# Editing a nanobody loop against a RelE/StbE family toxin

The target is a type II toxin-antitoxin mRNA interferase of the RelE/StbE family, from candidate phyla bacteria, possibly a single domain: MKIISIKISSHYAKTFDCLPQRAQRKAIEKIKVFQENPFDLSLRTHPLSGKEYKTWAFWIDFRYRIKFFFLSEREVLFLEAGTHSIYK

The starting binder is a 124-residue nanobody: QVQLVESGGGLVQAGGSLRLSCAASERPISDYTMGWFRQAPGKEREFVAAISRSGGSTDYADSVKGRFTISRDNNKNTISLQMNSLKPEDTAVYYCAASDLVIESSRENFYDHWGQGTQVTVSS

Folding the sequences together gives this model.
Amino acid sequence: MKIISIKISSHYAKTFDCLPQRAQRKAIEKIKVFQENPFDLSLRTHPLSGKEYKTWAFWIDFRYRIKFFFLSEREVLFLEAGTHSIYK
Amino acid sequence: QVQLVESGGGLVQAGGSLRLSCAASERPISDYTMGWFRQAPGKEREFVAAISRSGGSTDYADSVKGRFTISRDNNKNTISLQMNSLKPEDTAVYYCAASDLVIESSRENFYDHWGQGTQVTVSS
């Protein structure tokens, strides 16, 4: 299941910019994996609490995550990047 | 790996127009989000424009919005930058770039493949 469209929110753009440079580089690599298969095991993609909004996250690394939701089977919106505190 | 070659640069008087072209080989550009960047002497490389894989979405730096137009022709494996109402401040080496991401971005680190650049000089 290949993702063909990633939309970003202004909040995502701001939070991505706040990541350390090494985390930004790792995020770019993980987004490439995500585009090919959002459920690739290396991403640890999982639903978040309160699944009413179909909110999900995947790992950049142990510390950092990207929060998103599916707009369709092949289209997503990135909501926020940061530590696991973004799960709030 | 996709290879990118820019052309169409040159010397032009202020107020004039130029059309830059970027030819891709080895891979179809339909696989890539594409962008143009530029670098003036003594300055950091800066974002100019980006276009989605389908061509349905574009983004521009504020300094060029309304004057420059990015376009793509996936059948010819090219992208173009139409530059109108040129100013001396537009003088720079212009680079074509391609990203494996489906995200349009003004960030250099989102682009994986770069051309060697073409010089644009705008005289007053």
């Amino acid at each position: 299941m290949k993702i063909i469209s990633i939309k970003i929110s202004s909040h995502y753009a701001k939070t991505f910019d706040c990541l350390p440079q090494r985390a930004q580089r790792k995020a770019i690599e993980k987004i490439k994996v995500f585009q090919e298969n959002p459920f690739d095991l290396s991403l640890r993609t999982h639903p978040l609490s309160g699944k009413e909004y179909k909110t999900w996250a995947f790992w950049i690394d142990f510390r950092y995550r990207i929060k998103f939701f599916f707009l369709s089977e092949r289209e997503v919106l990135f909501l926020e990047a940061g530590t696991h505190s973004i799960y709030k | 790996q996709v290879q990118l070659v820019e052309s169409g640069g040159g010397l032009v008087q202020a107020g004039g127009s130029l059309r830059l072209s970027c030819a891709a080989s080895e891979r179809p550009i339909s696989d890539y989000t594409m962008g143009w960047f530029r670098q003036a002497p003594g300055k950091e490389r800066e974002f100019v424009a980006a276009i989605s894989r389908s061509g349905g979405s574009t983004d521009y730096a504020d300094s060029v919005k309304g004057r420059f137009t990015i376009s793509r022709d996936n059948n010819k494996n090219t992208i173009s930058l139409q530059m109108n109402s040129l100013k001396p401040e537009d003088t720079a080496v212009y680079y074509c770039a391609a990203s494996d991401l489906v995200i349009e971005s003004s960030r250099e680190n989102f682009y994986d493949h770069w051309g060697q650049g073409t010089q644009v000089t705008v005289s007053s």

The site combines a target strand, including S5 and I6, with helices bearing F16, D17, I28, I31, K32 and Q35. The nanobody meets it through CDR3, where every edit falls. Numbering is sequential rather than by an antibody scheme; residues numbered 100 and above are the binder's, and lower numbers are the target's.

All structures and outcomes here are computed, and none is measured. Each step edits the incumbent, the best design so far, and is compared with it.

## Step 1: L to F at position 101, V to L at position 102

How would you characterise the predicted binding outcome of these edits?

Result: Greatly impaired binding is predicted. In the incumbent, L101 rests on I31 and K32, while V102 touches I4, S5, I6 and Q35 and hydrogen-bonds to Q35 through its backbone. The variant has no reliable pose. Both replacements are hydrophobic but larger, so crowding is a possible cause.

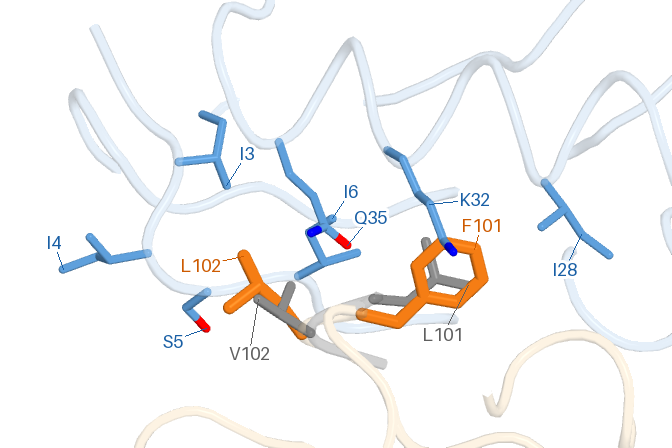
L to F at 101 and V to L at 102 near target I6, K32 and Q35, with old side chains gray, new ones orange and target residues blue. In every panel, a dashed line is a polar contact in that particular model; the text follows the consensus of the predictions, so the two can differ.

## Step 2: L to N at position 101, V to I at position 102

Suppose these edits were present. Would the nanobody be predicted to bind more poorly?

Result: Yes, much more poorly, and the model cannot place it with confidence. Isoleucine is a modest change from valine, whereas asparagine replaces the leucine covering I31 with a polar amide. That makes position 101 the likelier culprit, though the pair cannot prove it.

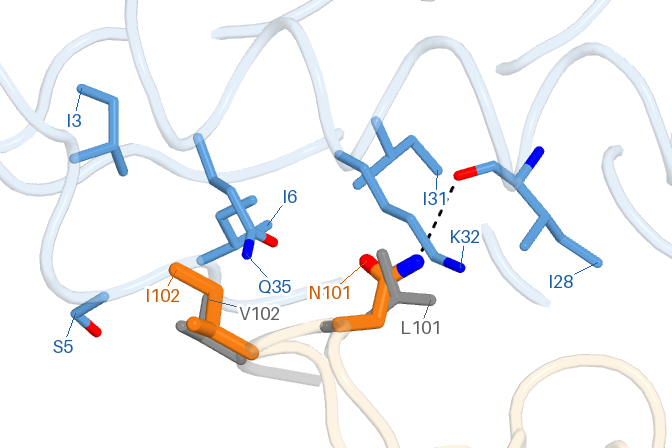
L to N at 101 and V to I at 102 near target I6, I31 and Q35.

## Step 3: N to L at position 109, F to E at position 110

Is this variant predicted to strengthen or weaken binding?

Result: Predicted to strengthen it. L109 lies against I28, as N109 does, but offers a hydrocarbon surface that plausibly suits isoleucine better. E110 keeps the I28 contact of F110 and gives up F16, which does not obviously explain a gain. Both edits carry forward into the new incumbent.

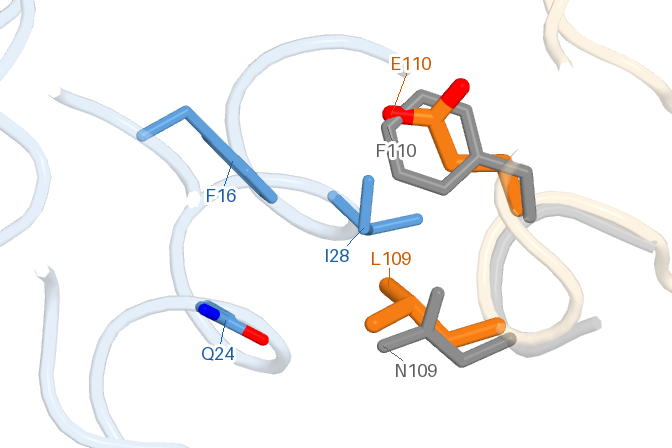
N to L at 109 and F to E at 110 near target F16, Q24 and I28.

## Step 4: V to P at position 102, R to E at position 107

What is the predicted verdict on this pair?

Result: Strongly detrimental, with no dependable pose. The incumbent's R107 forms a salt bridge with D17, leans on F16 and hydrogen-bonds to the backbone of A13. Glutamate would bring like charge toward D17, while proline constrains the backbone where position 102 meets the strand and Q35. Either could be responsible.

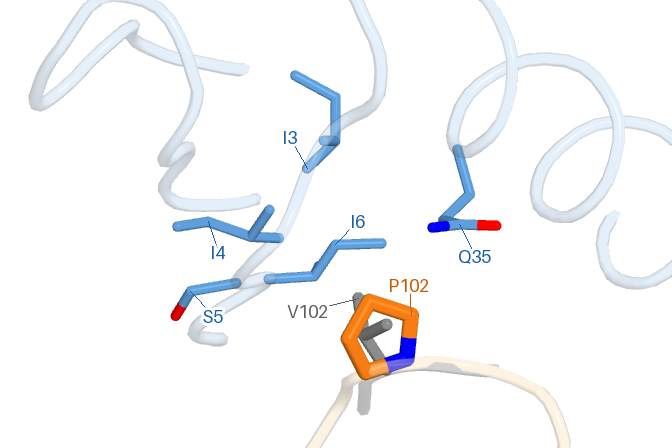
V to P at 102 near target I4, S5, I6 and Q35.

## Step 5: R to V at position 107, E to I at position 110

Do these edits strengthen the binder's predicted hold on the target?

Result: No, predicted binding gets weaker. V107 only grazes F16, having neither the reach nor the polar groups to engage D17 and A13. I110 makes less contact with I28 than E110 does, despite being more hydrophobic. A nonpolar side chain does not guarantee good packing.

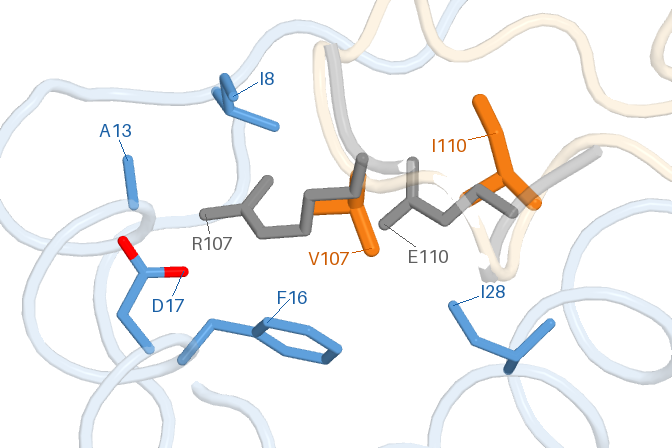
R to V at 107 and E to I at 110 near target F16, D17 and I28.

## Step 6: R to Y at position 107, D to S at position 112

How does predicted binding respond to these edits?

Result: It is impaired. Y107 retains the A13 hydrogen bond and touches F16 and D17, but forms no salt bridge. S112 has no lasting contact, whereas D112 pairs with K32. V102 gains a backbone hydrogen bond with I6 and I103 reaches I8, yet these apparently fail to offset the lost charge pairs.

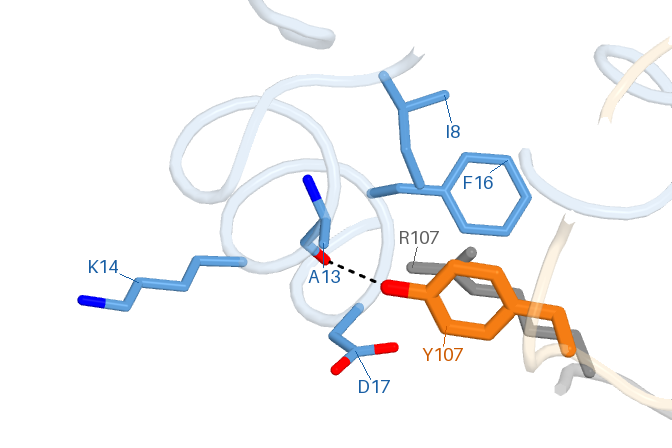
R to Y at 107 near target A13, F16 and D17.

## Step 7: L to D at position 101, I to T at position 103

With these edits, would the nanobody be expected to become a poorer binder?

Result: Yes, a far poorer one in the prediction, with no trustworthy pose. L101 and I103 both touch I31 in the incumbent, and I103 also covers I6. Burying a carboxylate and a hydroxyl against these isoleucines would probably cost hydration with little in return.

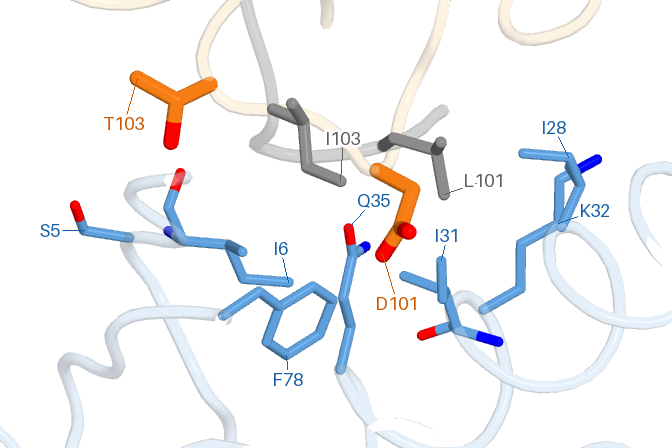
L to D at 101 and I to T at 103, laid onto the earlier design's pose, near target I6, I31 and K32.

## Step 8: D to E at position 100, E to L at position 104

Should this variant strengthen or weaken binding in the model?

Result: It is predicted to strengthen it. D100 touches K32 but forms no salt bridge in this incumbent. E100, one carbon longer, makes that bridge and keeps the backbone hydrogen bond to Q35. Position 104 has no stable target contact before or after, so the bridge is the visible explanation, though an indirect effect of L104 remains possible. The new incumbent carries both edits.

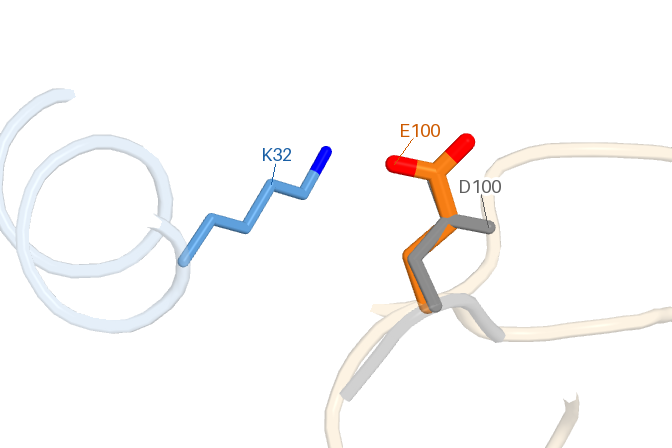
D to E at 100 beside target K32.

## Step 9: L to D at position 101, I to V at position 103

What verdict does the prediction give on these edits?

Result: Highly detrimental, and the binder's placement becomes uncertain. L101 now lies against I28, I31 and K32. Valine keeps position 103 hydrophobic, if smaller, yet the outcome resembles step 7. This casts suspicion on the shared aspartate, which seems ill suited to the patch even with positive K32 nearby.

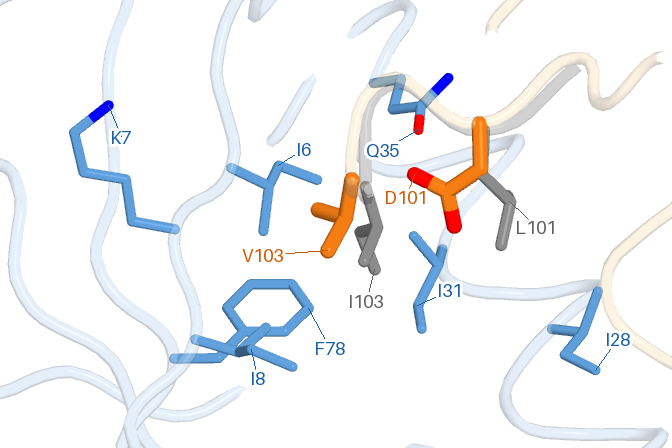
L to D at 101 and I to V at 103, laid onto the earlier design's pose, near target I6, I28 and I31.

## Step 10: I to F at position 103, L to I at position 109

Does this pair tighten the binder's modelled grip?

Result: Yes, it strengthens predicted binding. I103 touches I6 and I31, whereas F103 spreads its ring across I6 and I8 on the strand. I109 keeps the I28 contact and trades Q24 for R25. Both may fit their surfaces better, but their shares cannot be separated. They pass together into the new incumbent.

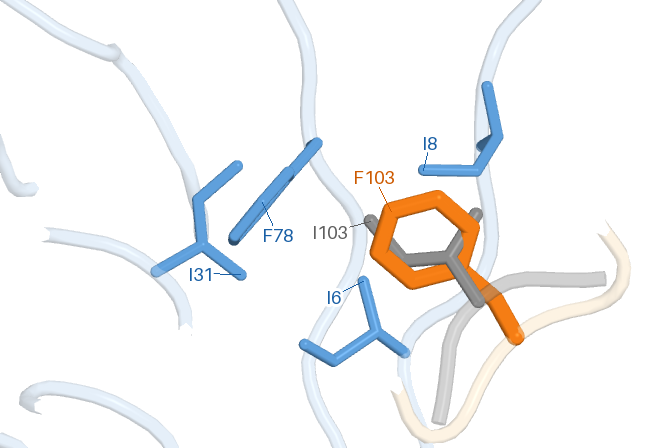
I to F at 103 near target I6, I8 and I31.

## Step 11: L to Q at position 101, V to E at position 102

How would you describe the expected effect on binding?

Result: Severely impaired binding is predicted, and no convincing pose emerges. The edits replace the leucine on I31 with an amide and the valine on I4, S5 and I6 with an acid. Such polar groups are probably hard to bury on this largely hydrophobic surface.

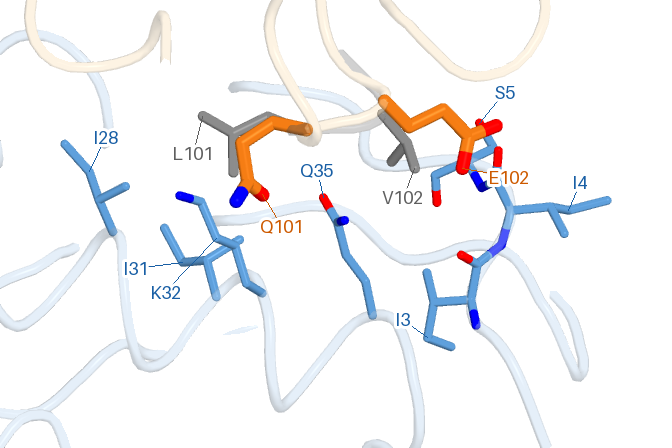
L to Q at 101 and V to E at 102, laid onto the earlier design's pose, near target I4, S5 and I31.

## Step 12: E to S at position 100, F to L at position 103

Suppose the nanobody carried these edits. Would its predicted binding be poorer?

Result: Yes, it is predicted to be poorer. S100 keeps the hydrogen bond to Q35, which needs only the backbone, but loses the packing and salt bridge with K32. L103 touches I6 and I31 instead of I6 and I8. Both losses may contribute.

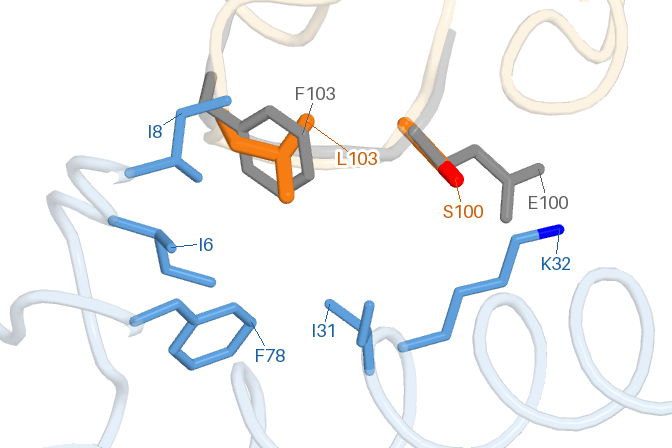
E to S at 100 and F to L at 103 near target I6, I8 and K32.

## Step 13: V to G at position 102, F to W at position 103

Is this variant expected to strengthen or weaken binding?

Result: Predicted to weaken it greatly. W103 keeps I6 and I8 and adds I31 and F78. G102 retains its backbone bond to Q35 but, with no side chain, loses all of valine's packing. That gap and glycine's flexibility may outweigh the broader contact, although tryptophan could itself fit badly.

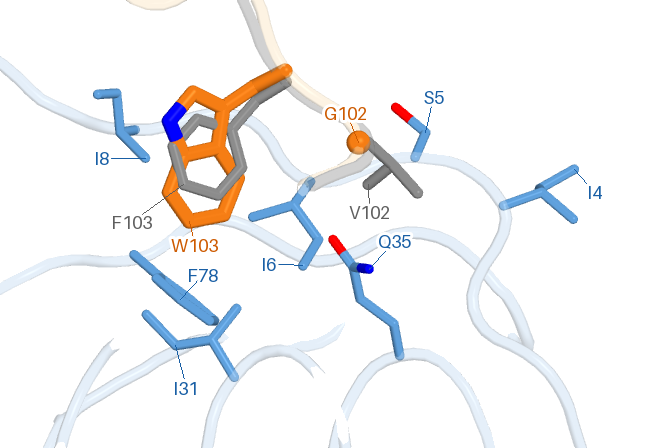
V to G at 102 and F to W at 103 near target I4, I6, I8 and F78.

## Step 14: V to A at position 102, D to N at position 112

What is the computed verdict on this pair?

Result: Very detrimental. A102 holds the Q35 hydrogen bond and adds a backbone-to-backbone bond with I6, but loses valine's packing. Neutral N112 merely brushes K32, where D112 forms a salt bridge. As in step 6, an extra backbone bond seems insufficient to replace side-chain interactions.

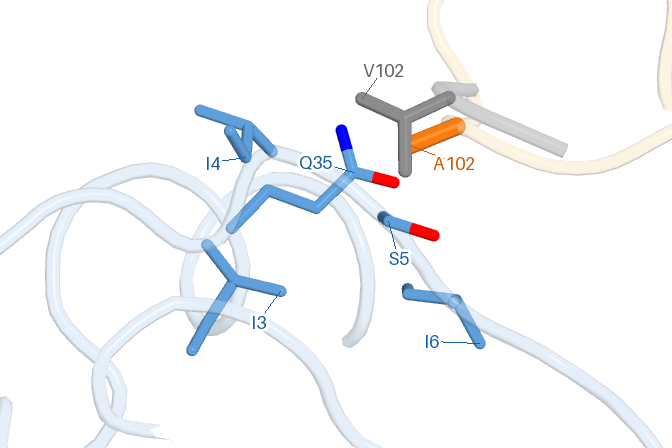
V to A at 102 near target I4, S5, I6 and Q35.

## Step 15: R to S at position 107, I to F at position 109

Do these edits give the binder a stronger predicted hold?

Result: No, predicted binding gets much weaker. Short S107 loses arginine's contacts with A13, F16 and D17. F109 loses R25 and scarcely meets I28, suggesting that its ring fits less well than isoleucine. Two neighbouring footholds on the helices loosen at once.

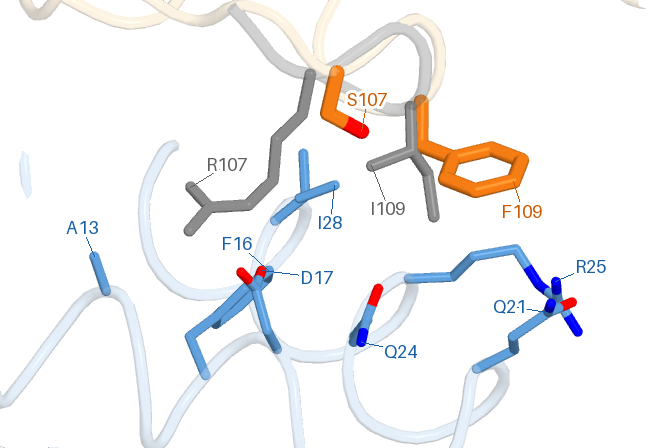
R to S at 107 and I to F at 109 near target F16, D17, R25 and I28.

## Step 16: F to L at position 103, S to M at position 105

How would you characterise this variant's modelled binding?

Result: Heavily impaired in the prediction. L103 keeps I6 but loses I8, and neither serine nor methionine at 105 makes sustained contact. Together with step 12, this suggests a preference for phenylalanine over leucine at 103, although the contacts do not explain so large a drop.

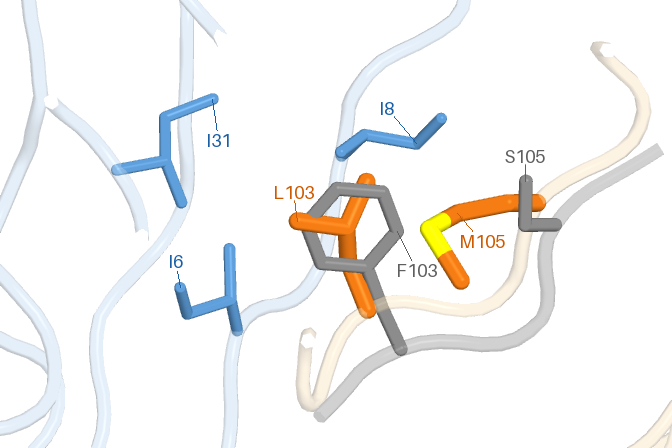
F to L at 103 and S to M at 105 near target I6, I8 and I31.

## Step 17: L to F at position 101, E to W at position 110

Would these edits be predicted to make a poorer binder?

Result: Yes, a much poorer one, without a credible pose. Bulky rings replace L101 against I31 and E110 against I28. F101 also accompanies the loss of a clear pose in step 1, hinting that hydrophobicity is insufficient there without the right shape. W110 may add to the difficulty.

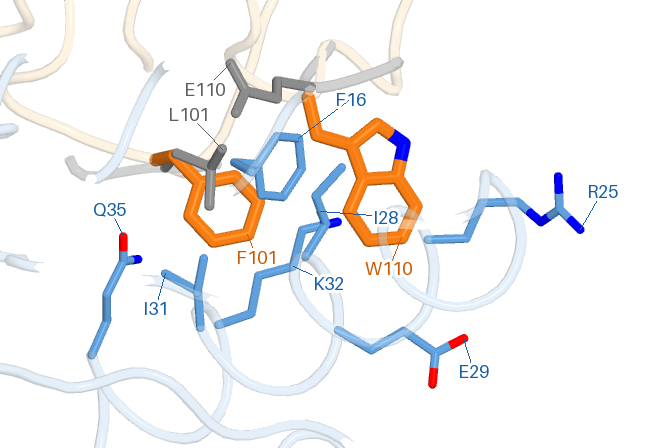
L to F at 101 and E to W at 110, laid onto the earlier design's pose, near target I28, I31 and K32.

## Step 18: V to I at position 102, R to P at position 107

Is this pair predicted to strengthen or weaken binding?

Result: Predicted to weaken it. I102 preserves valine's contacts and adds I3, while F103 gains I31 and E110 gains F16. P107, however, loses A13 and F16 and only skims D17. Losing arginine is the likelier cause, since isoleucine appears to be accommodated at 102.

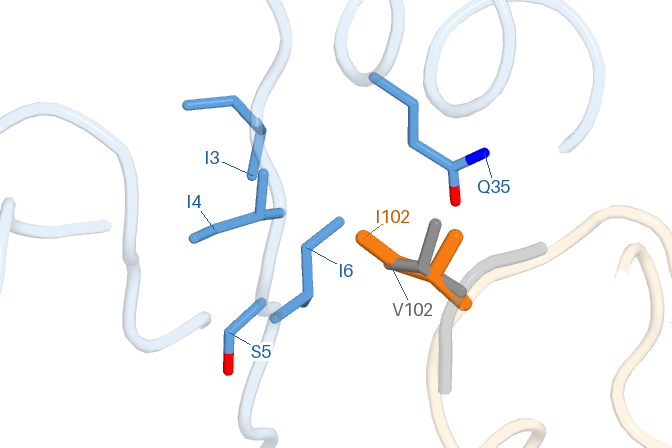
V to I at 102 near target I3, I4, I6 and Q35.

## The resulting design

The best design overall is the incumbent from step 10: QVQLVESGGGLVQAGGSLRLSCAASERPISDYTMGWFRQAPGKEREFVAAISRSGGSTDYADSVKGRFTISRDNNKNTISLQMNSLKPEDTAVYYCAASELVFLSSREIEYDHWGQGTQVTVSS

It differs from the start by D to E at position 100, I to F at 103, E to L at 104, N to I at 109 and F to E at 110. Its predicted binding is far better, and its interface is modelled with confidence.

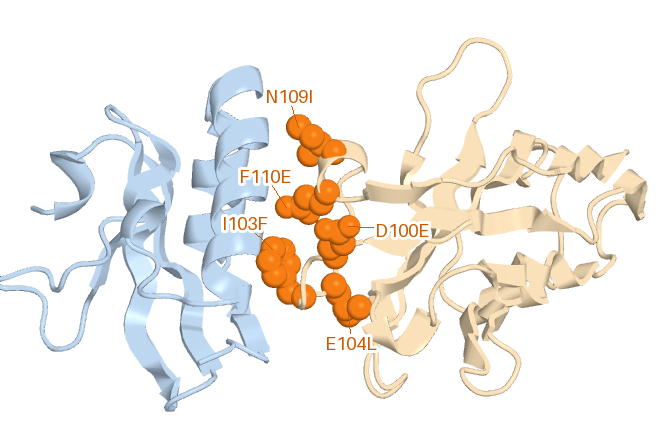
The whole final complex, with the target pale blue, the binder pale orange and side chains that differ from the start as orange spheres.

## What this target wants from a binder

The predictions favor a closely fitted hydrophobic core: leucine at 101 against I31, valine at 102 against I4, S5 and I6, and phenylalanine at 103 across I6 and I8. Isoleucine at 109 extends the packing to R25 and I28, and glutamate serves at 110 beside I28.

Around this core they favor complementary charges, with E100 and D112 pairing with K32, and R107 reaching D17 while also engaging F16 and A13. The backbone at 100 and 102 supplies hydrogen bonds to Q35.

They disfavor polar or aromatic replacements at 101, shrinking or charging 102, leucine at 103, a ring at 109, and removing the charge at 100, 107 or 112. Because every edit is tried in a pair, each preference is an inference, best supported at 101 and 107, where many different replacements all accompany weaker predicted binding.